The target is a nucleotidyltransferase family protein from Sulfurimonas.

Target sequence: MTLNSIINFLHEHKDELKQDYYVEEIGVFGSYAKHQEKESSDIDFFVKFSQKSYRNLTRLYDYFEKAFGKKVDIITEHKNMRPSLRREIQSSIIYG

Starting minibinder sequence: QKEVEKELKEILEYLINELSGYSLRAFLEFLKGLRNFLKRNGLPDEKIDIIEEEIFRMFLQARDKTEEGDEEKEREGLAELAKTIHKIVMKALQ

This is the structural model for those sequences.
């Protein structure tokens, strides 16, 4: 699993993600975005939902874990995000 | 009744002790465990869905109030959340 294959998947399914999963914006950050991933690495996504709910979030986790065959981590914007995490996202993010 | 409440308290201790940093992934795992508990105790899926969304909103509000990385405030916020979840769940199981 590579960054390019993840980004291609996001582009190919952009309409589905928007319409069926309520994803307004999505990017990959962290180890995959920096080409530093290991086999055990989670895929880190930064997601802005148009409708944030428990159901929408769980459905997205299930969708990605089935599509990529590995654990993912979904981060959403929030007010008191740790500054180091915010900087990591800003410095590495590759938007789908 | 007392065994049910004891089991619930054990589930809620997971929330307080293991969800430092307000991880969404860890919280979703907690809610999966809570759902199984509620089903075992006879709640229909429709009621559980409502409870899960309510608890999820409260979790997000607690996360928004707490500076990420402040472990003591995170624990305090999670403890308050656990108290509220306990009340909601025990009322639902009446």
């Amino acid at each position: 699993m590579t960054l390019n294959s993840i980004i291609n998947f996001l582009h190919e399914h952009k309409d589905e993600l928007k319409q069926d999963y309520y994803v307004e914006e999505i990017g990959v950050f962290g180890s995959y975005a920096k080409h530093q991933e290991k086999e055990s690495s989670d895929i880190d996504f930064f997601v802005k939902f148009s409708q944030k709910s428990y159901r929408n979030l769980t459905r997205l986790y299930d969708y990605f874990e089935k599509a990529f065959g590995k654990k993912v981590d979904i981060i959403t914007e929030h007010k008191n995000m740790r500054p180091s995490l915010r900087r990591e996202i800003q410095s590495s993010i590759i938007y789908g | 009744q007392k065994e049910v409440e004891k089991e619930l308290k054990e589930i809620l201790e997971y929330l307080i002790n293991e969800l430092s940093g307000y991880s969404l992934r860890a919280f979703l795992e907690f809610l999966k465990g809570l759902r199984n508990f509620l089903k075992r105790n006879g709640l229909p899926d429709e009621k559980i869905d409502i409870i899960e969304e309510e608890i999820f909103r409260m979790f997000l509000q607690a996360r928004d109030k707490t500076e990420e990385g402040d472990e003591e405030k995170e624990r305090e916020g999670l403890a308050e959340l656990a108290k509220t979840i306990h009340k909601i769940v025990m009322k639902a199981l009446q």

All structures and outcomes here are computed predictions, and none has been tested in the laboratory.

## Mutant 1: E68S

Binder E68 sits in a loop, where it touches target M81 and R82 and hydrogen-bonds to the backbones of N80 and R82. With serine here, the modelled interaction is about as strong as before, and the starting design remains the running best. S68 only grazes N80, but binder T66 gains a backbone hydrogen bond to that residue and binder E74 forms a salt bridge with target R82. These gains may offset the losses.

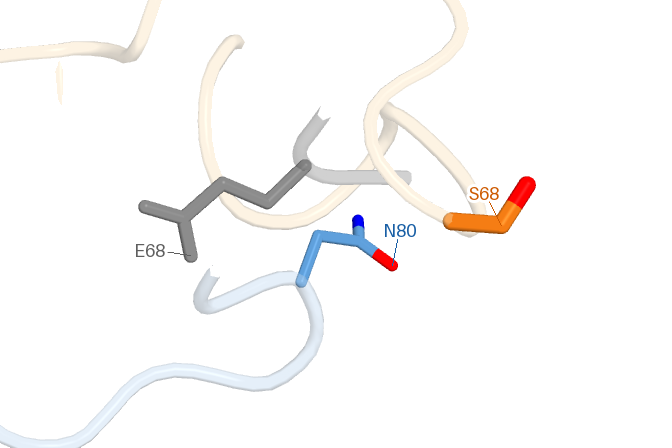
E68S near target N80, with the old binder laid onto the new pose, the old side chain in gray, the new one in orange and target residues in blue. These views use one predicted model apiece and draw its polar contacts as dashes; the text goes by what most predictions agree on, which may be fewer bonds.

## Mutant 2: E53Q

In binder helix 3, E53 rests against target Y54 and hydrogen-bonds to the backbone of Y54 and R55. Glutamine makes the modelled interaction far weaker, leaving no reliable placement for the binder. Y54 and R55 begin a target helix, where exposed backbone NH groups suit a carboxylate. Glutamine has nearly the same shape, so the missing negative charge is the likely cause.

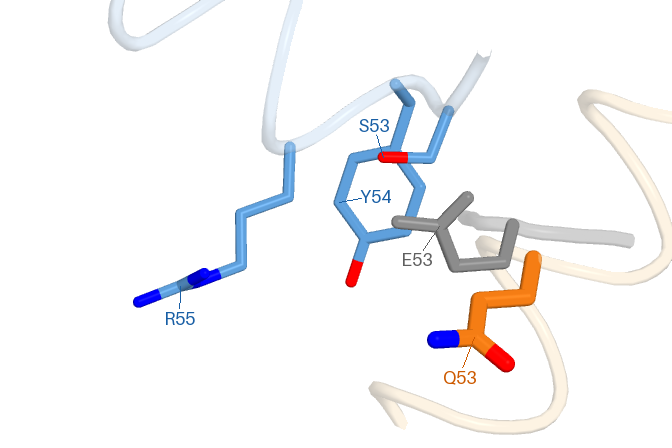
E53Q with target S53, Y54 and R55.

## Mutant 3: R63E

R63, also in binder helix 3, hydrogen-bonds to target T76 and touches H78, while lying near the like charge of K52. The modelled interaction weakens when this charge is reversed. E63 hardly reaches H78 and loses the T76 bond. Binder L60 also loses target K52, and binder E68 loses M81 and its backbone bond with N80. Arginine's reach and hydrogen-bond donors seem to outweigh any repulsion from K52.

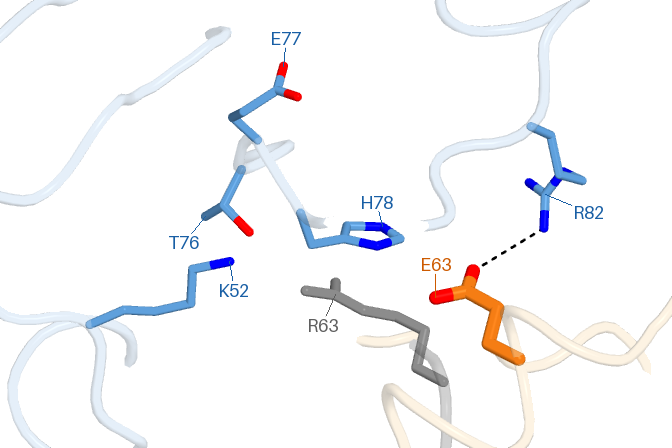
R63E with target K52, T76, E77, H78 and R82.

## Mutant 4: E67L

Binder loop residue E67 makes only a glancing contact with target N80. Leucine leaves the modelled interaction essentially unchanged. Its contact with N80 is just as faint, which suggests that this position contributes little.

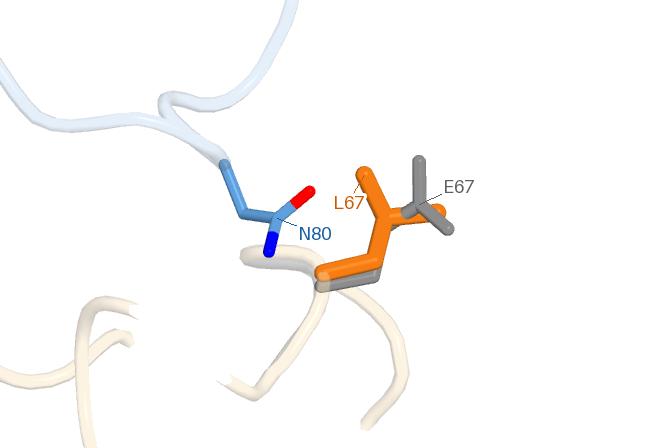
E67L beside target N80.

## Mutant 5: E68L

This change puts leucine in place of the binder glutamate that contacts target N80, M81 and R82. The modelled interaction holds level. L68 lies against target H78 and N80 but lacks glutamate's hydrogen bonds. As with serine, binder T66 bonds to N80 and binder E74 pairs with R82, again suggesting an even exchange.

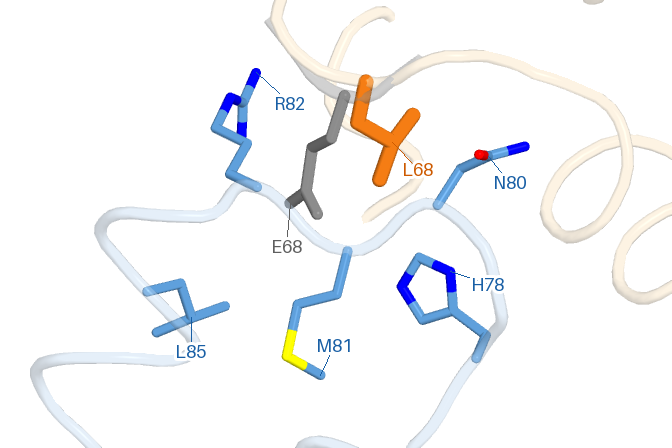
E68L with target H78, N80, M81, R82 and L85.

## Mutant 6: E53W

Tryptophan replaces binder E53, which touches target Y54 and bonds to the backbone of Y54 and R55. The result is a far weaker modelled interaction, with the binder's position uncertain. An indole ring cannot accept hydrogen bonds as a carboxylate does, and any aromatic contact with Y54 apparently fails to compensate.

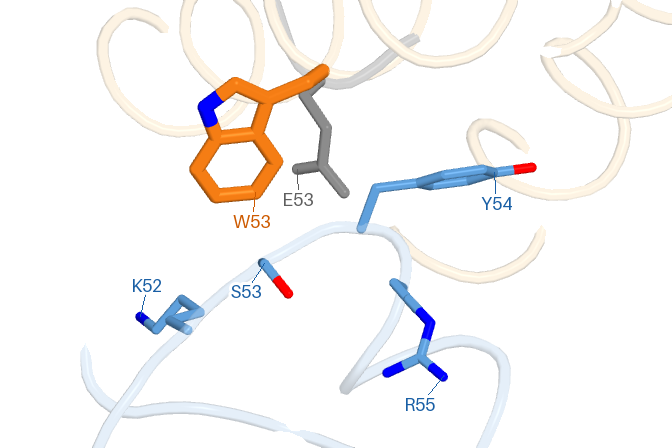
E53W laid onto the earlier design's pose, with target K52, S53, Y54 and R55.

## Mutant 7: E53I

Here isoleucine takes the place of the binder glutamate bonded to the backbone of target Y54 and R55. The modelled interaction falls off sharply, and no dependable binding arrangement emerges. A hydrocarbon side chain would leave those backbone groups without a partner, so hydrophobic contact alone seems insufficient.

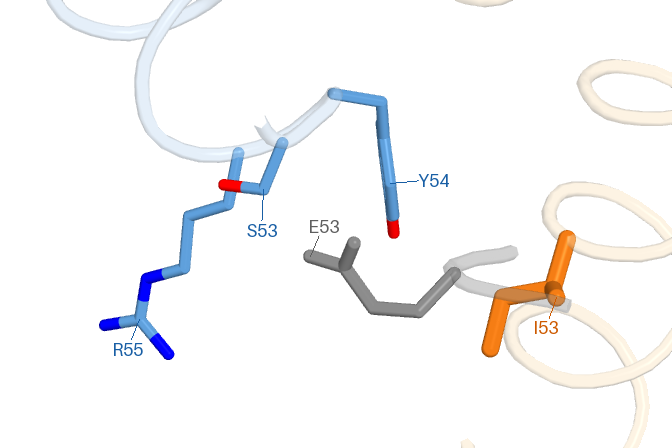
E53I with target S53, Y54 and R55.

## Mutant 8: E53T

Threonine offers a small polar alternative to binder E53 and its bonds with target Y54 and R55. This mutant's modelled interaction is much weaker, and its placement is unresolved. A hydroxyl can accept a hydrogen bond, but threonine is uncharged and probably too short to stand in for glutamate.

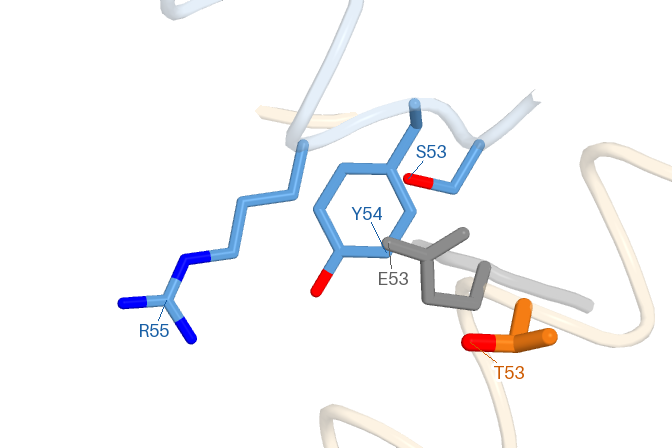
E53T with target S53, Y54 and R55.

## Mutant 9: D64G

Binder D64, in helix 3, hydrogen-bonds through its backbone to target N80. Glycine gives a weaker modelled interaction. The N80 bond survives, but neighbouring binder R63 loses its bond to target T76. Glycine tends to loosen helices, so the cost may come indirectly, through less precise positioning of R63.

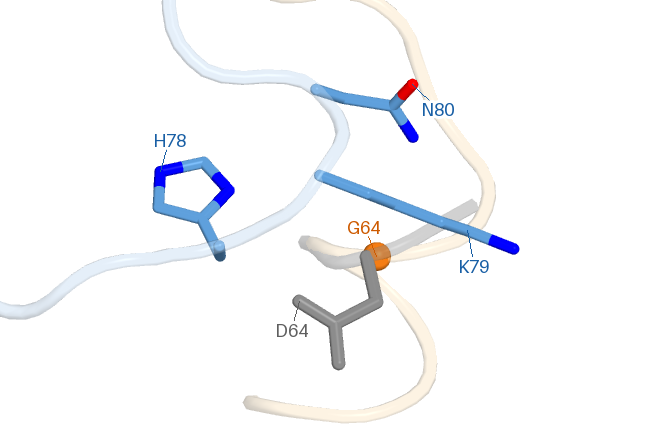
D64G with target H78, K79 and N80.

## Mutant 10: E53K

This change reverses the charge of binder E53, which bonds to the backbone at target Y54 and R55. A large drop in the modelled interaction follows, and the binder cannot be placed reliably. Lysine donates hydrogen bonds and is positive, both poor matches for the start of a helix. Together with the other replacements, this points to a need for a negatively charged acceptor.

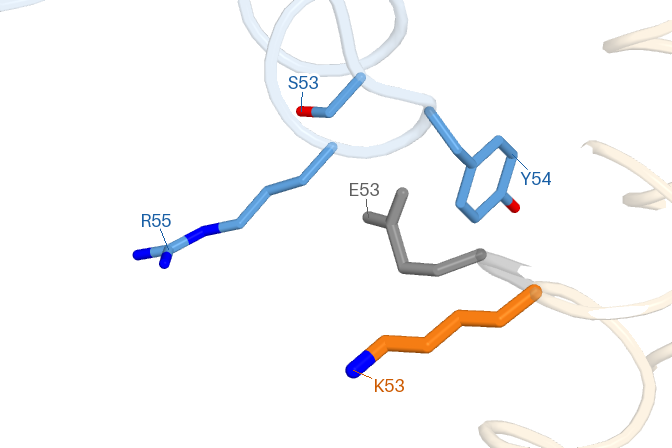
E53K with target S53, Y54 and R55.

## Mutant 11: E67S

Serine shortens binder E67, a loop residue that just brushes target N80. There is no appreciable change in the modelled interaction. S67 brushes N80 too, and binder R25 loses its contact with target Y61 at no evident cost. With glutamate, leucine and serine behaving alike, position 67 appears permissive.

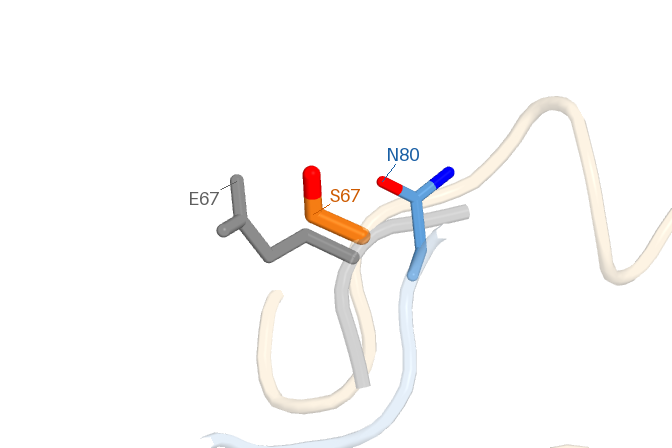
E67S beside target N80.

## Mutant 12: L24R

L24, in binder helix 2, makes a hydrophobic contact with target L57. With arginine, the modelled interaction becomes far weaker and no trustworthy arrangement of the complex is found. A long, positively charged side chain is probably hard to accommodate in the space beside L57.

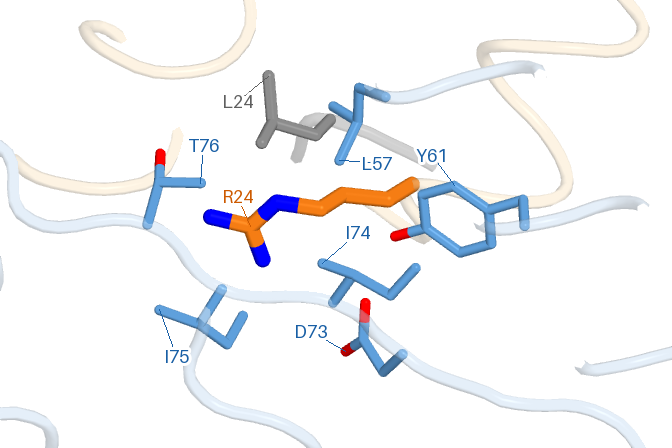
L24R with target L57, Y61, D73, I74, I75 and T76.

## Mutant 13: E68G

Glycine removes the side chain of binder E68, which contacts target M81 and R82 and shares a backbone hydrogen bond with N80. The modelled interaction gets stronger, and this mutant becomes the running best. G68 keeps the backbone bond with N80, while binder E74 gains the salt bridge with target R82. Serine and leucine also allowed that bridge but lost the bond at position 68. Glycine's flexibility may let the loop have both.

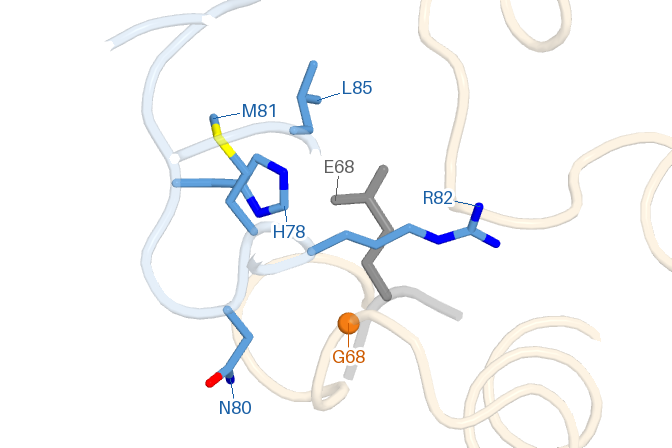
E68G with target H78, N80, M81, R82 and L85.

## Mutant 14: F56Y

In the running best, F56 of binder helix 3 lies against target K52, S53, Y54 and L57. Adding a hydroxyl strengthens the modelled interaction, and F56Y is carried forward alongside E68G. Y56 retains all those contacts except K52. Binder F27 now meets target Y54, while binder L60 loses its K52 contact and binder R63 is no longer close to that like charge. No hydrogen bond from the hydroxyl is seen, so a small, favorable shift in packing may be responsible.

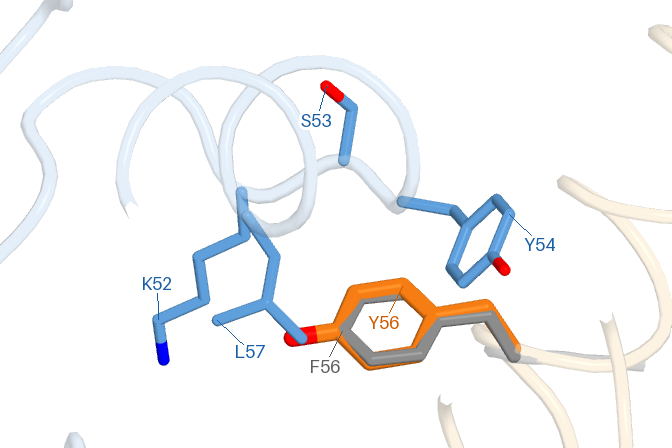
F56Y with target K52, S53, Y54 and L57.

## Mutant 15: L24N

Asparagine replaces binder L24, the helix 2 residue touching target L57. The modelled interaction stays about the same, and the change is not kept. N24 touches target L57 and Y61 and hydrogen-bonds to T76 and the backbone of I74. Binder S20, R25 and L60 gain contacts with target R82, Y61 and K52, respectively. The new bonds may only repay the cost of taking an amide out of water. Arginine's problem here was therefore probably size or charge, rather than polarity itself.

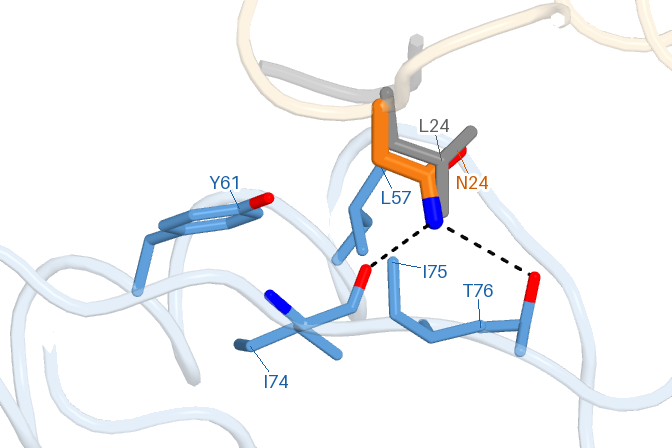
L24N with target L57, Y61, I74, I75 and T76.

## Mutant 16: T66Y

Binder loop residue T66 is only marginally in touch with target N80. Tyrosine here weakens the modelled interaction. Y66 finds no lasting partner on the target. Binder E67 gains contacts with target H78 and N80, but binder G68 loses its backbone bond with N80 and binder F27 loses target Y54. The bulky ring probably rearranges the loop at the expense of more useful contacts.

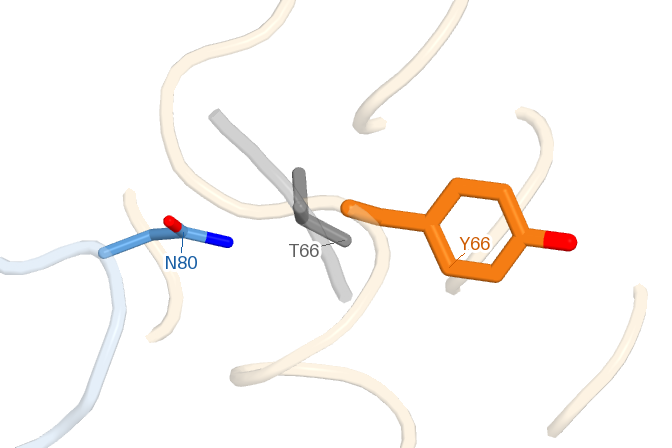
T66Y near target N80.

## Mutant 17: R25M

In the running best, R25 of binder helix 2 forms a salt bridge with target D42, hydrogen-bonds to the backbone of V72 and touches D73. The modelled interaction is weaker with methionine. M25 keeps only the D73 contact, and a new bond from binder S20 to target R82 does not make up the difference. This acidic patch appears to need a charged hydrogen-bond donor, which methionine cannot supply.

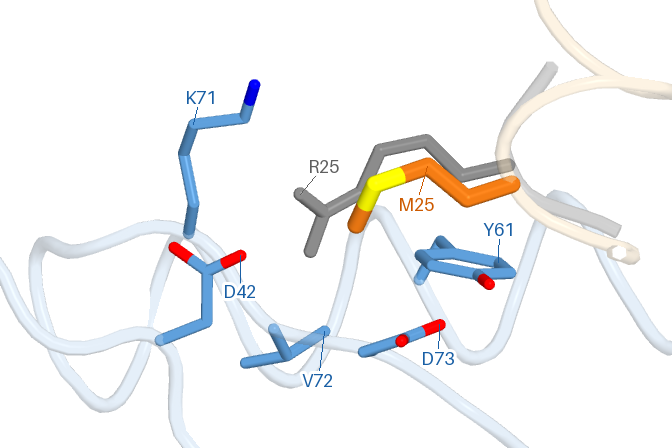
R25M with target D42, Y61, K71, V72 and D73.

## Mutant 18: L28V

Binder L28, in helix 2, sits against target Y54, L57 and Y61. Shortening it to valine yields a stronger modelled interaction, and the change joins the running best. V28 touches target L57, T58 and Y61, and binder R25 gains a backbone hydrogen bond to Y61. The smaller hydrophobic side chain may let the binder and target helices settle closer together.

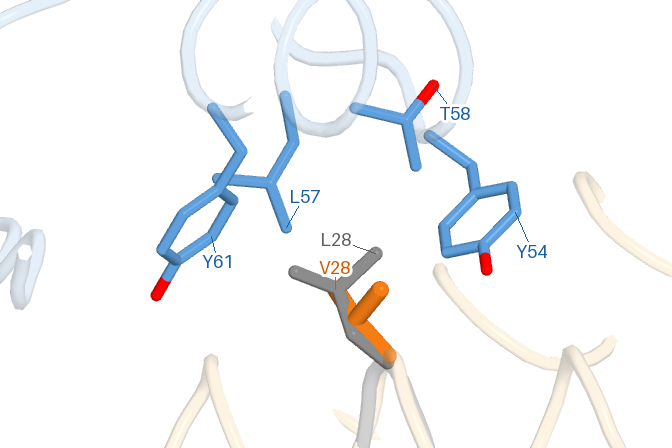
L28V with target Y54, L57, T58 and Y61.

## Mutant 19: L31Y

L31, further along binder helix 2, touches target Y54. The modelled interaction gets weaker with tyrosine, so leucine stays. Y31 still touches Y54, and the contacts do not explain the decline.

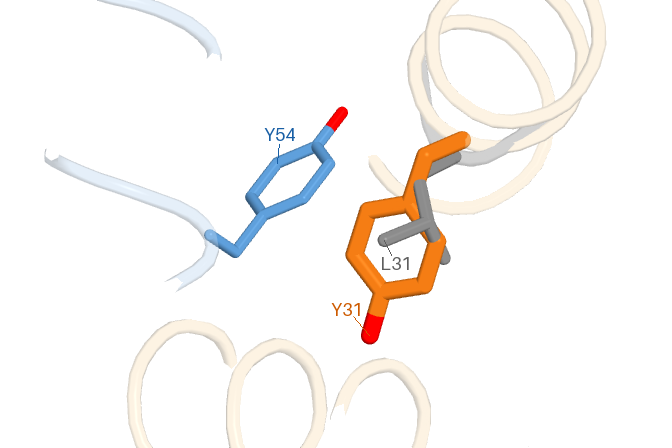
L31Y beside target Y54.

## The overall best design

The best design is L28V/F56Y/E68G. Its modelled interaction is far stronger than that of the starting design, and its interface is predicted with confidence.

Final sequence: QKEVEKELKEILEYLINELSGYSLRAFVEFLKGLRNFLKRNGLPDEKIDIIEEEIYRMFLQARDKTEGGDEEKEREGLAELAKTIHKIVMKALQ

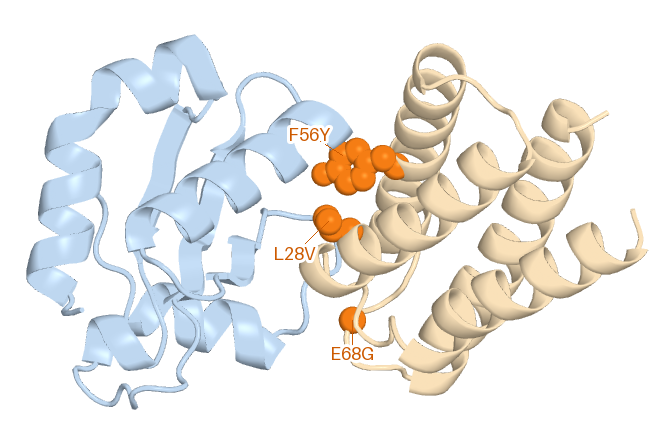
The final complex, with the target in pale blue, the binder in pale orange and side chains that differ from the start as orange spheres.

## What the target wants from a binder

The predictions favor glutamate at binder position 53, bonded to the backbone of target Y54 and R55 at the start of their helix. Every replacement tried, even glutamine, greatly weakens the modelled interaction.

Along that target helix, they favor closely fitted hydrophobic and aromatic side chains. Binder F27, L31, E52 and Y56 surround target Y54, while binder L24, V28 and Y56 cover L57. Valine is preferred to leucine at 28, and tyrosine to phenylalanine at 56. Position 24 accepts leucine or asparagine, but arginine there and tyrosine at 31 are best avoided.

The predictions also favor two binder arginines: R25 for target D42, D73 and the V72 backbone, and R63 for target T76 and H78. Methionine at 25 and glutamate at 63 both give up polar bonds and predicted strength.

Finally, target N80 is held through the backbones of binder D64 and G68. Position 67 tolerates varied side chains, and glycine is the favored residue at 68, whereas glycine at helical position 64 and a bulky tyrosine at 66 are predicted to weaken binding.